Student: How does a binder grip a surface where oily side chains, including a tryptophan, lie among acidic and basic ones? That is the problem posed by a DUF4174 domain-containing protein from Rhodobacterales.

The target sequence is: MATQKQYLNFLKGFLFLIGVCLANFTPIANATENNFIKVDKNTDLEIYEWTHRPVVIFANSDKDPNFISQLEFLSKDIEALQERDIIVLIDTDPKLSSSLRKKLRPHGFAFVLIGKDGQVKLRKPSPWNIREIARVIDKMPIRQQEIARKKQEKRD

The starting minibinder, 94 residues long, is: MTFIEKIEAIIEELTKIFKKIQKALKKSDNPKKYLSVLVDESDIFQEIKRGLLAIKAAGLEDTPEAKELFRKAHELIQLARDLYSEVEKKIAAQ

Modelled complex:
Amino acid sequence: MATQKQYLNFLKGFLFLIGVCLANFTPIANATENNFIKVDKNTDLEIYEWTHRPVVIFANSDKDPNFISQLEFLSKDIEALQERDIIVLIDTDPKLSSSLRKKLRPHGFAFVLIGKDGQVKLRKPSPWNIREIARVIDKMPIRQQEIARKKQEKRD
Amino acid sequence: MTFIEKIEAIIEELTKIFKKIQKALKKSDNPKKYLSVLVDESDIFQEIKRGLLAIKAAGLEDTPEAKELFRKAHELIQLARDLYSEVEKKIAAQ
């Protein structure tokens, strides 16, 4: 009889085959994932839930010094972003009236860290460096389980 | 099976699994055990996401099949959120 873990492992094997079919069907499977995405009107956090930790950056223009600094801080260590599944979502045009602005309701510059569970974990009106953001993430229960799983996989 | 039908089958099976885990969690005194399930399923969520994006890129998002698939994906994501919320609640009660 299959256990829940054996059933999940079978399902992962089946999904891998579907991923191969997707690579043959569309070029999306060949694209390198971009860690920085400019939002559009309908960008929705739900598609990132359980796969990524969004860092949403709001500003009133792309010339805002806080926005420029925040982007520089996050760009300095792409590996730290990728290790923690961080996706940076950029909204520098209030006139777009994006779904994200309606949901998160920023005033001027703000960044918002969202956990894999879709909940706001941190909201700040000034830029933070990647080390400060990583410390908040590394205390999260899901992140600690990710670290433990990664250590176990290396000892295989 | 079509591409949409293949993704739908995966969402349905994972939904069944998460519902069984939700029932087991209600009776469990070891809620931290179930955090590993959410971590282990991240690859499956990524493949589902890639499938949904591929449907949009192909211009198929307005078909009835795609709309139903998106609804089922939303239900699955909500179920994962509910499962994690129950884990947090049980950990806090210990």
């Amino acid at each position: 009889m299959a256990t829940q873990k054996q059933y999940l492992n079978f399902l992962k094997g089946f999904l891998f085959l579907i991923g191969v079919c997707l690579a043959n069907f569309t070029p999306i499977a060949n694209a390198t994932e971009n860690n920085f995405i400019k939002v559009d009107k309908n960008t929705d956090l739900e598609i990132y839930e359980w796969t990524h930790r969004p860092v949403v950056i709001f500003a009133n223009s792309d010339k805002d010094p806080n926005f420029i600094s925040q982007l520089e801080f996050l760009s300095k260590d792409i590996e730290a972003l990728q290790e923690r599944d961080i996706i940076v979502l950029i909204d520098t045009d209030p006139k777009l009236s994006s779904s994200l602005r309606k949901k998160l309701r920023p005033h001027g510059f703000a960044f918002v860290l969202i956990g894999k569970d879709g909940q706001v974990k941190l909201r700040k009106p000034s830029p933070w460096n990647i080390r400060e953001i990583a410390r908040v993430i590394d205390k999260m229960p899901i992140r600690q389980q990710e670290i433990a799983r990664k250590k176990q996989e290396k000892r295989d | 099976m079509t591409f949409i039908e293949k993704i739908e089958a995966i969402i349905e099976e994972l939904t069944k699994i998460f519902k069984k885990i939700q029932k087991a969690l209600k009776k469990s005194d070891n809620p931290k055990k179930y955090l590993s399930v959410l971590v282990d399923e991240s690859d499956i969520f990524q493949e589902i996401k890639r499938g949904l994006l591929a449907i949009k890129a192909a211009g198929l998002e307005d078909t009835p099949e795609a709309k139903e698939l998106f609804r089922k994906a939303h239900e699955l994501i909500q179920l994962a959120r509910d499962l994690y919320s129950e884990v947090e609640k049980k950990i806090a009660a210990q």

Tutor: It has to cover the oily groups while leaving each charge with water or a partner. The structures here, and every verdict on binding, are computed rather than measured.

Student: Take I to T at position 7 with F to E at position 45 in the binder: good idea or bad idea for binding?

Tutor: Bad idea; predicted binding drops sharply, so we keep the start. The binder's I7, in helix 1, only grazes target I18, while its F45, in helix 2, rests on target W50. The variant cannot be placed reliably. A charge replacing a ring beside tryptophan is a plausible cause, but neither substitution is tested alone.

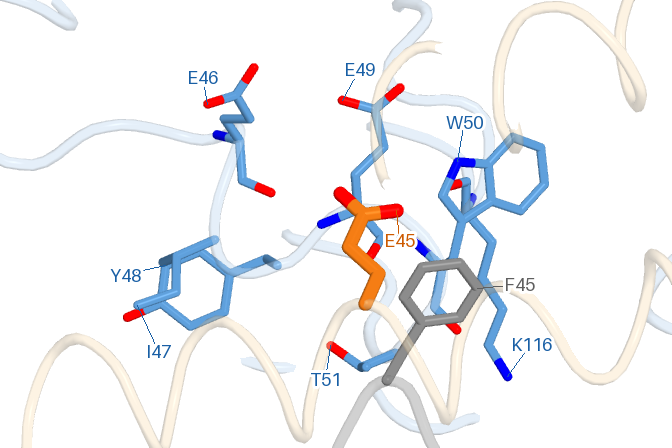
F to E at position 45, overlaid on the earlier pose, with the old side chain gray, the new one orange and target residues, including E49, W50 and T51, blue. Each close-up shows one of several predicted models, with close polar atoms joined by dashes; the description keeps to bonds found in a majority of the models.

Student: With Q to K at position 46 and K to H at position 49, does the binder hold on as well as before?

Tutor: Yes, and it is predicted to hold better, so both carry forward. In helix 2, K46 keeps glutamine's contact with target T51 and adds a salt bridge to target D85, despite approaching the target's positive K116. H49 trades a hydrogen bond to target H52 for one to the backbone of target I47, and lies against the target's I47, Y48 and T51. The binder also shifts, and either substitution could be responsible.

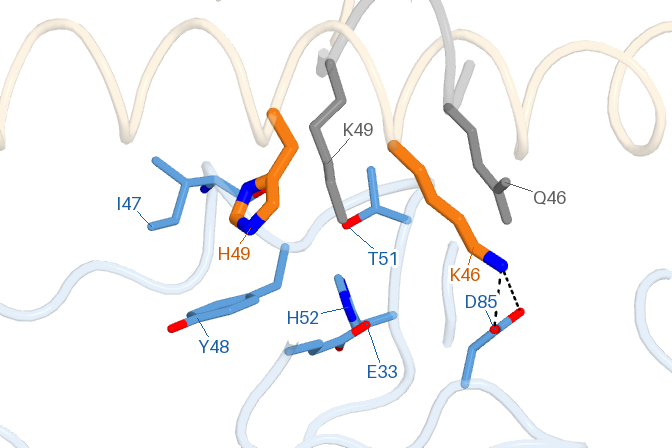
Q to K at position 46 and K to H at position 49, with target I47, Y48, T51, H52 and D85.

Student: Would Y to T at position 84 be a gain or a loss?

Tutor: A large predicted loss, so tyrosine stays. From helix 3, Y84 touches the target's W50, D117 and I142. Threonine is probably too short to span them, and no dependable bound arrangement emerges.

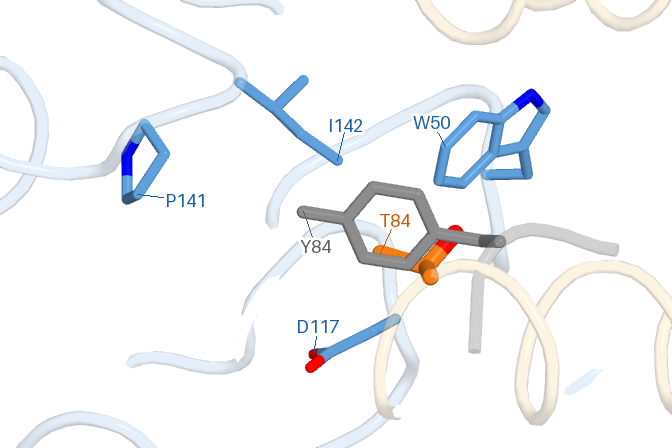
Y to T at position 84, with target W50, D117, P141 and I142.

Student: Is it true that I to V at position 77 would leave binding unaffected?

Tutor: No, binding is expected to drop, and we keep isoleucine. Valine in helix 3 still meets target E46 and E49, but a backbone hydrogen bond to target W50 disappears, as do the bonds from binder S42 to target W50 and K116. One carbon fewer may loosen the fit.

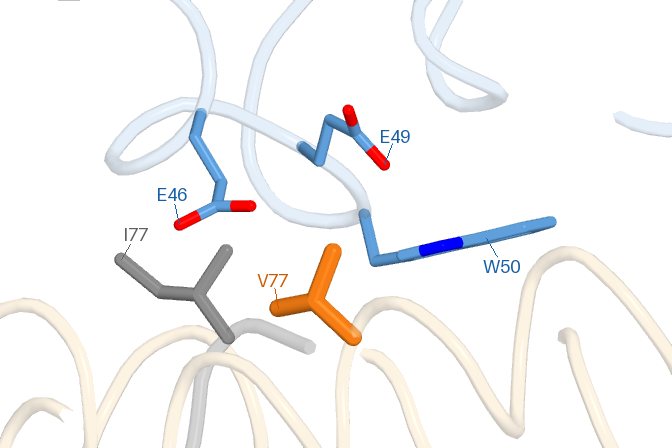
I to V at position 77, with target E46, E49 and W50.

Student: Good or bad for binding: Y to F at position 34?

Tutor: Good, by prediction, and it joins the best design so far. This helix 2 ring goes from brushing target Q4 to resting against it, although binder S42 loses its hydrogen bond to target K116. Shedding the hydroxyl may let the ring settle closer.

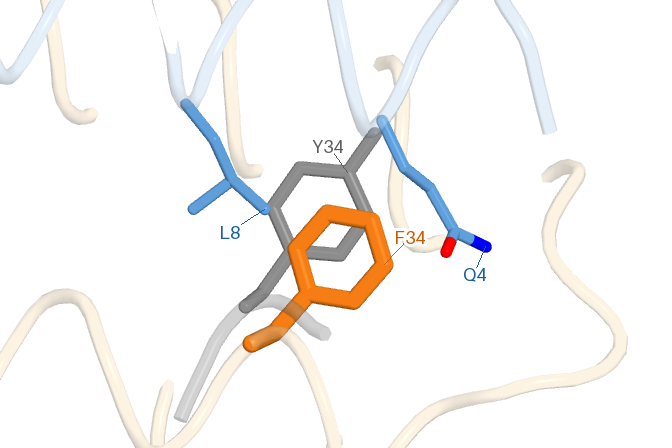
Y to F at position 34, with target Q4 and L8.

Student: Say we put in V to F at position 39 and K to I at position 46. Gain, loss, or no real change?

Tutor: A heavy computed loss, and neither is kept. In helix 2, V39 nestles against the target's Q145, E146 and R149, while K46 touches target T51 and pairs with target D85. The variant has no trustworthy placement. Phenylalanine may crowd its site, and isoleucine cannot form a salt bridge, but this step doesn't separate the two.

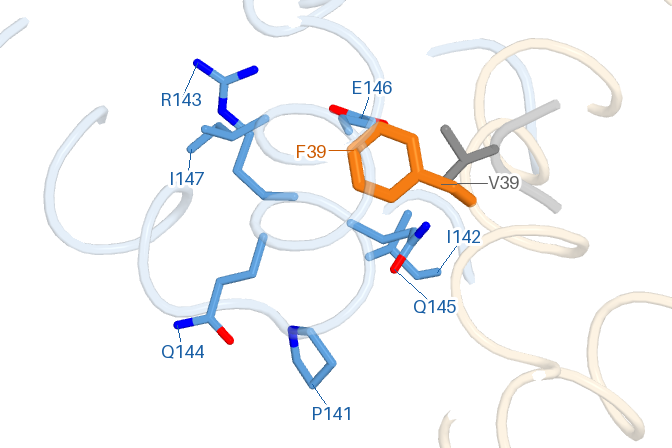
V to F at position 39, overlaid on the earlier pose, with target I142, Q145 and E146.

Student: How about L to V at position 14: good idea or bad?

Tutor: Bad; modelled binding falls, so leucine remains. L14, in helix 1, has no lasting target contact, and valine merely skims target F14, so the contacts don't explain it. Valine's weaker preference for helices might matter.

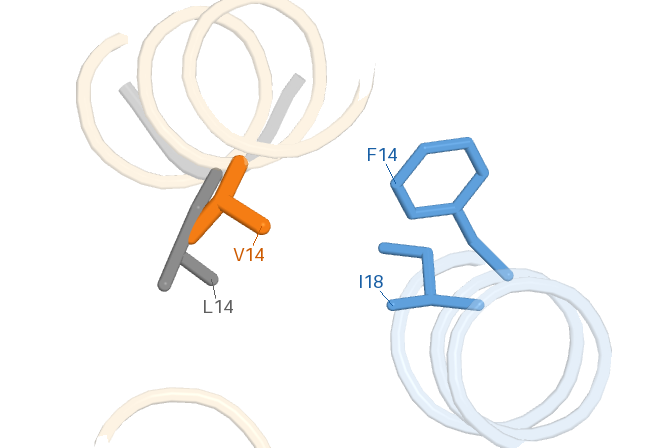
L to V at position 14, with target F14 and I18.

Student: Does the variant with F to Y at position 3 and E to M at position 41 hold on as well?

Tutor: Yes, about as well in the prediction, and the best design so far is unchanged. In helix 1, F3 grazes target F25 and I28, and tyrosine grazes only F25. In helix 2, methionine gives up glutamate's contact with target L15. Elsewhere, binder L38 reaches target I142 and binder S42 bonds to target K116, while binder A54 leaves target I28. These changes may cancel.

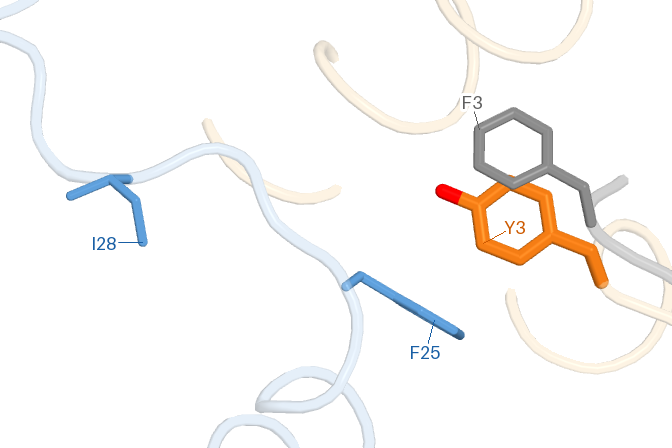
F to Y at position 3, with target F25 and I28.

Student: Would I to T at position 77 be a gain or a loss?

Tutor: A predicted loss, so isoleucine stays. Threonine still touches target E46 and E49, but binder H49 parts from target Y48, and binder A54 from target I28. Since nonpolar valine also falls short, reduced size seems a likelier common cause than polarity.

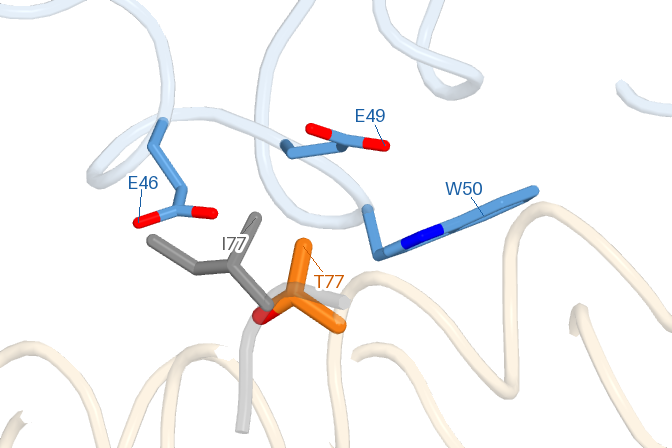
I to T at position 77, with target E46, E49 and W50.

Student: Is it true that L to M at position 35 with R to A at position 81 would leave binding unaffected?

Tutor: No, computed binding falls steeply, and both are dropped. L35, in helix 2, sits on target P141 and Q145, and R81, in helix 3, forms a salt bridge with target E49. No convincing complex emerges for the variant. Alanine cannot pair with a charge, and flexible methionine may fit less snugly, but their shares are unknown.

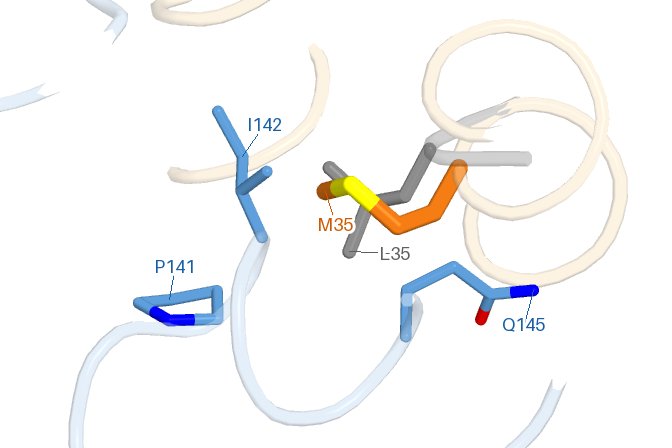
L to M at position 35, overlaid on the earlier pose, with target P141, I142 and Q145.

Student: Good or bad for binding: L to F at position 38?

Tutor: Very good; the predicted gain is large, and we carry it forward. Leucine in helix 2 touches target W50, whereas phenylalanine reaches both W50 and target I142, probably filling the oily space between them. The binder shifts, with its I10 leaving target I18 and its A54 leaving target I28.

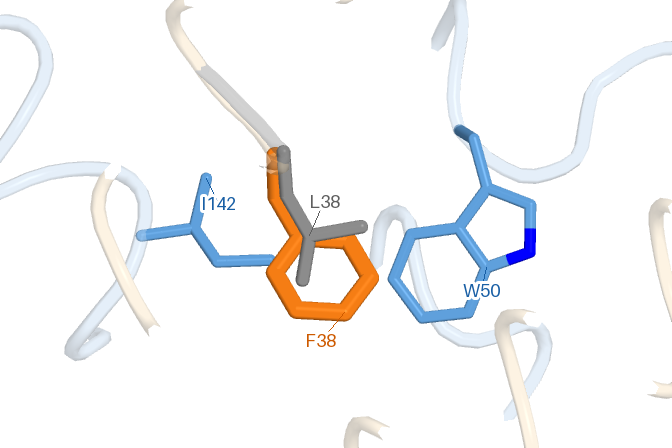
L to F at position 38, with target W50 and I142.

Student: Say we introduce I to A at position 21 and I to S at position 44. Gain, loss, or no real change?

Tutor: A gain in modelled binding, and both are kept. Position 21, in helix 1, has no persistent target contact either way, and serine in helix 2 gives up isoleucine's contact with target F14. The binder repositions, bringing its L52 against target I47. Smaller side chains may permit that movement, but the contacts offer no direct explanation, and neither substitution is isolated.

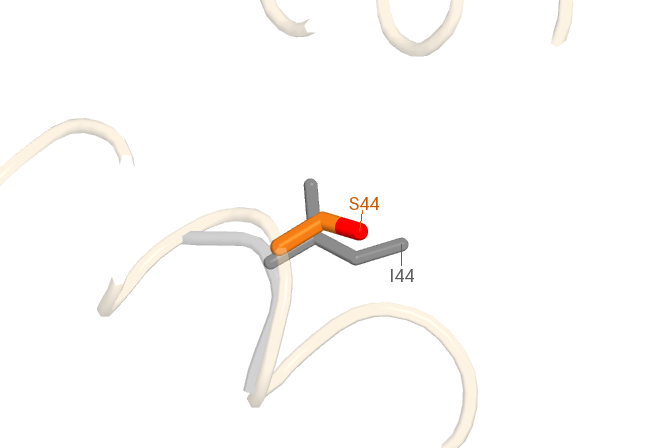
I to S at position 44, with the old binder overlaid on the new pose and no target residue near enough to draw.

Student: And H to S at position 49: good idea or bad?

Tutor: Neither, really. Predicted binding holds steady, and histidine stays. Serine loses the ring's packing against the target's I47, Y48, T51 and H52 but keeps the hydrogen bond to the I47 backbone. The binder shifts, and its R81 settles against target E49. That hydrogen bond may matter more than the ring.

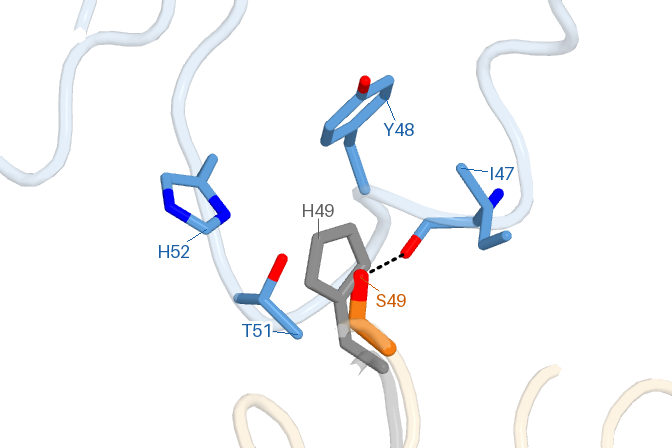
H to S at position 49, with target I47, Y48, T51 and H52.

Student: With F to L at position 3, does it still hold on as well?

Tutor: Yes, it is expected to hold about as well, and we retain phenylalanine. The pose moves, but neither side chain keeps in touch with the target, which probably explains the tolerance.

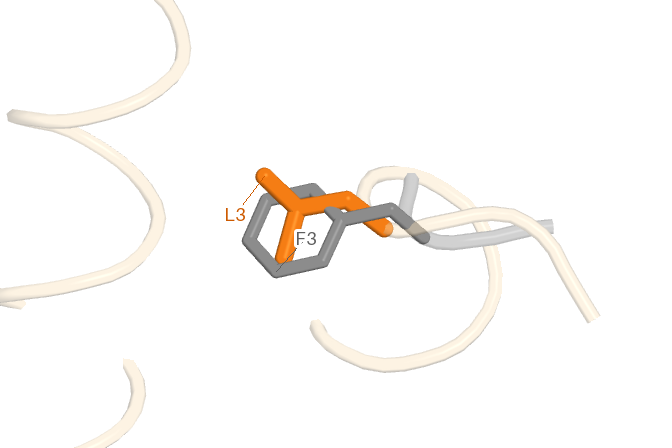
F to L at position 3, with the old binder overlaid on the new pose and no target residue near enough to draw.

Student: Would D to M at position 43 be a gain or a loss?

Tutor: Neither one, by prediction, so aspartate remains. D43, in helix 2, has no stable target contact. The binder shifts and methionine just brushes target L11, apparently too lightly to count.

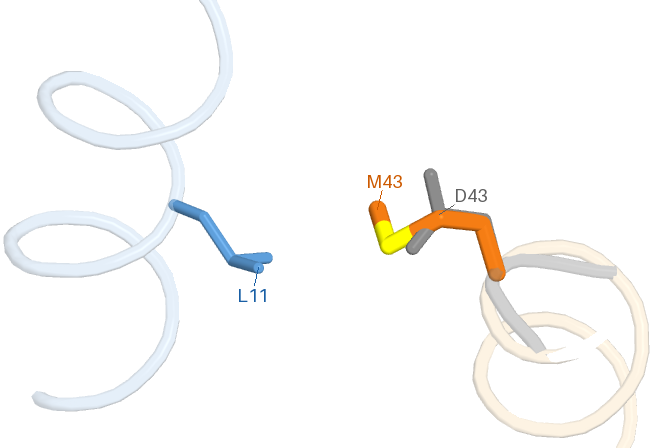
D to M at position 43, with the old binder overlaid on the new pose and target L11.

Student: Which design comes out best overall?

Tutor: The one combining Q to K at position 46, K to H at position 49, Y to F at position 34, L to F at position 38, I to A at position 21 and I to S at position 44. It is predicted to bind far better than the start, with a confidently modelled interface.

Its sequence is: MTFIEKIEAIIEELTKIFKKAQKALKKSDNPKKFLSVFVDESDSFKEIHRGLLAIKAAGLEDTPEAKELFRKAHELIQLARDLYSEVEKKIAAQ

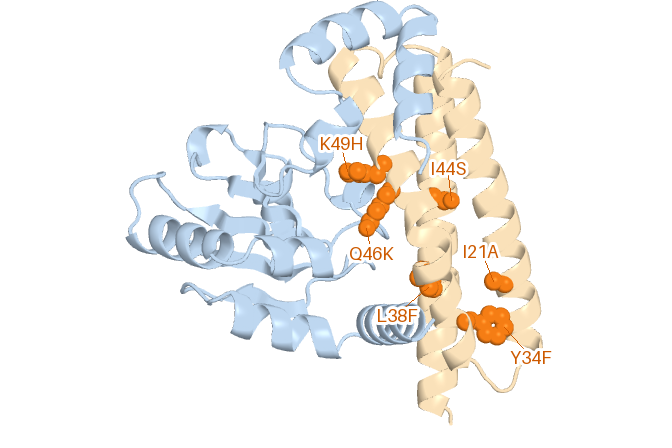
The whole final complex, with the target pale blue, the binder pale orange and side chains that differ from the start as orange spheres.

Student: So what does this target want from a binder?

Tutor: The predictions favor helices 2 and 3 surrounding target W50 with large hydrophobic side chains: aromatic rings at binder positions 38 and 84, both also reaching target I142, and isoleucine at 77. Single substitutions support all three. Binder F45 joins that cluster, while L35 and V39 cover the target helix around Q145, though those three are changed only in paired substitutions.

Around this core, the favored design answers acids with bases, pairing binder K46 with target D85 and binder R81 with target E46 and E49, again without isolated tests. Position 49 suits a hydrogen-bonding partner for the target's I47 backbone, either histidine or serine. Phenylalanine is preferred at 34, small residues at 21 and 44 help as a pair, and positions 3 and 43 tolerate the changes tried.

The predictions argue against shrinking binder positions 77 or 84 or placing valine at 14 and, less certainly, against a charge at 45, extra bulk at 39 or removing the positive charges at 46 and 81.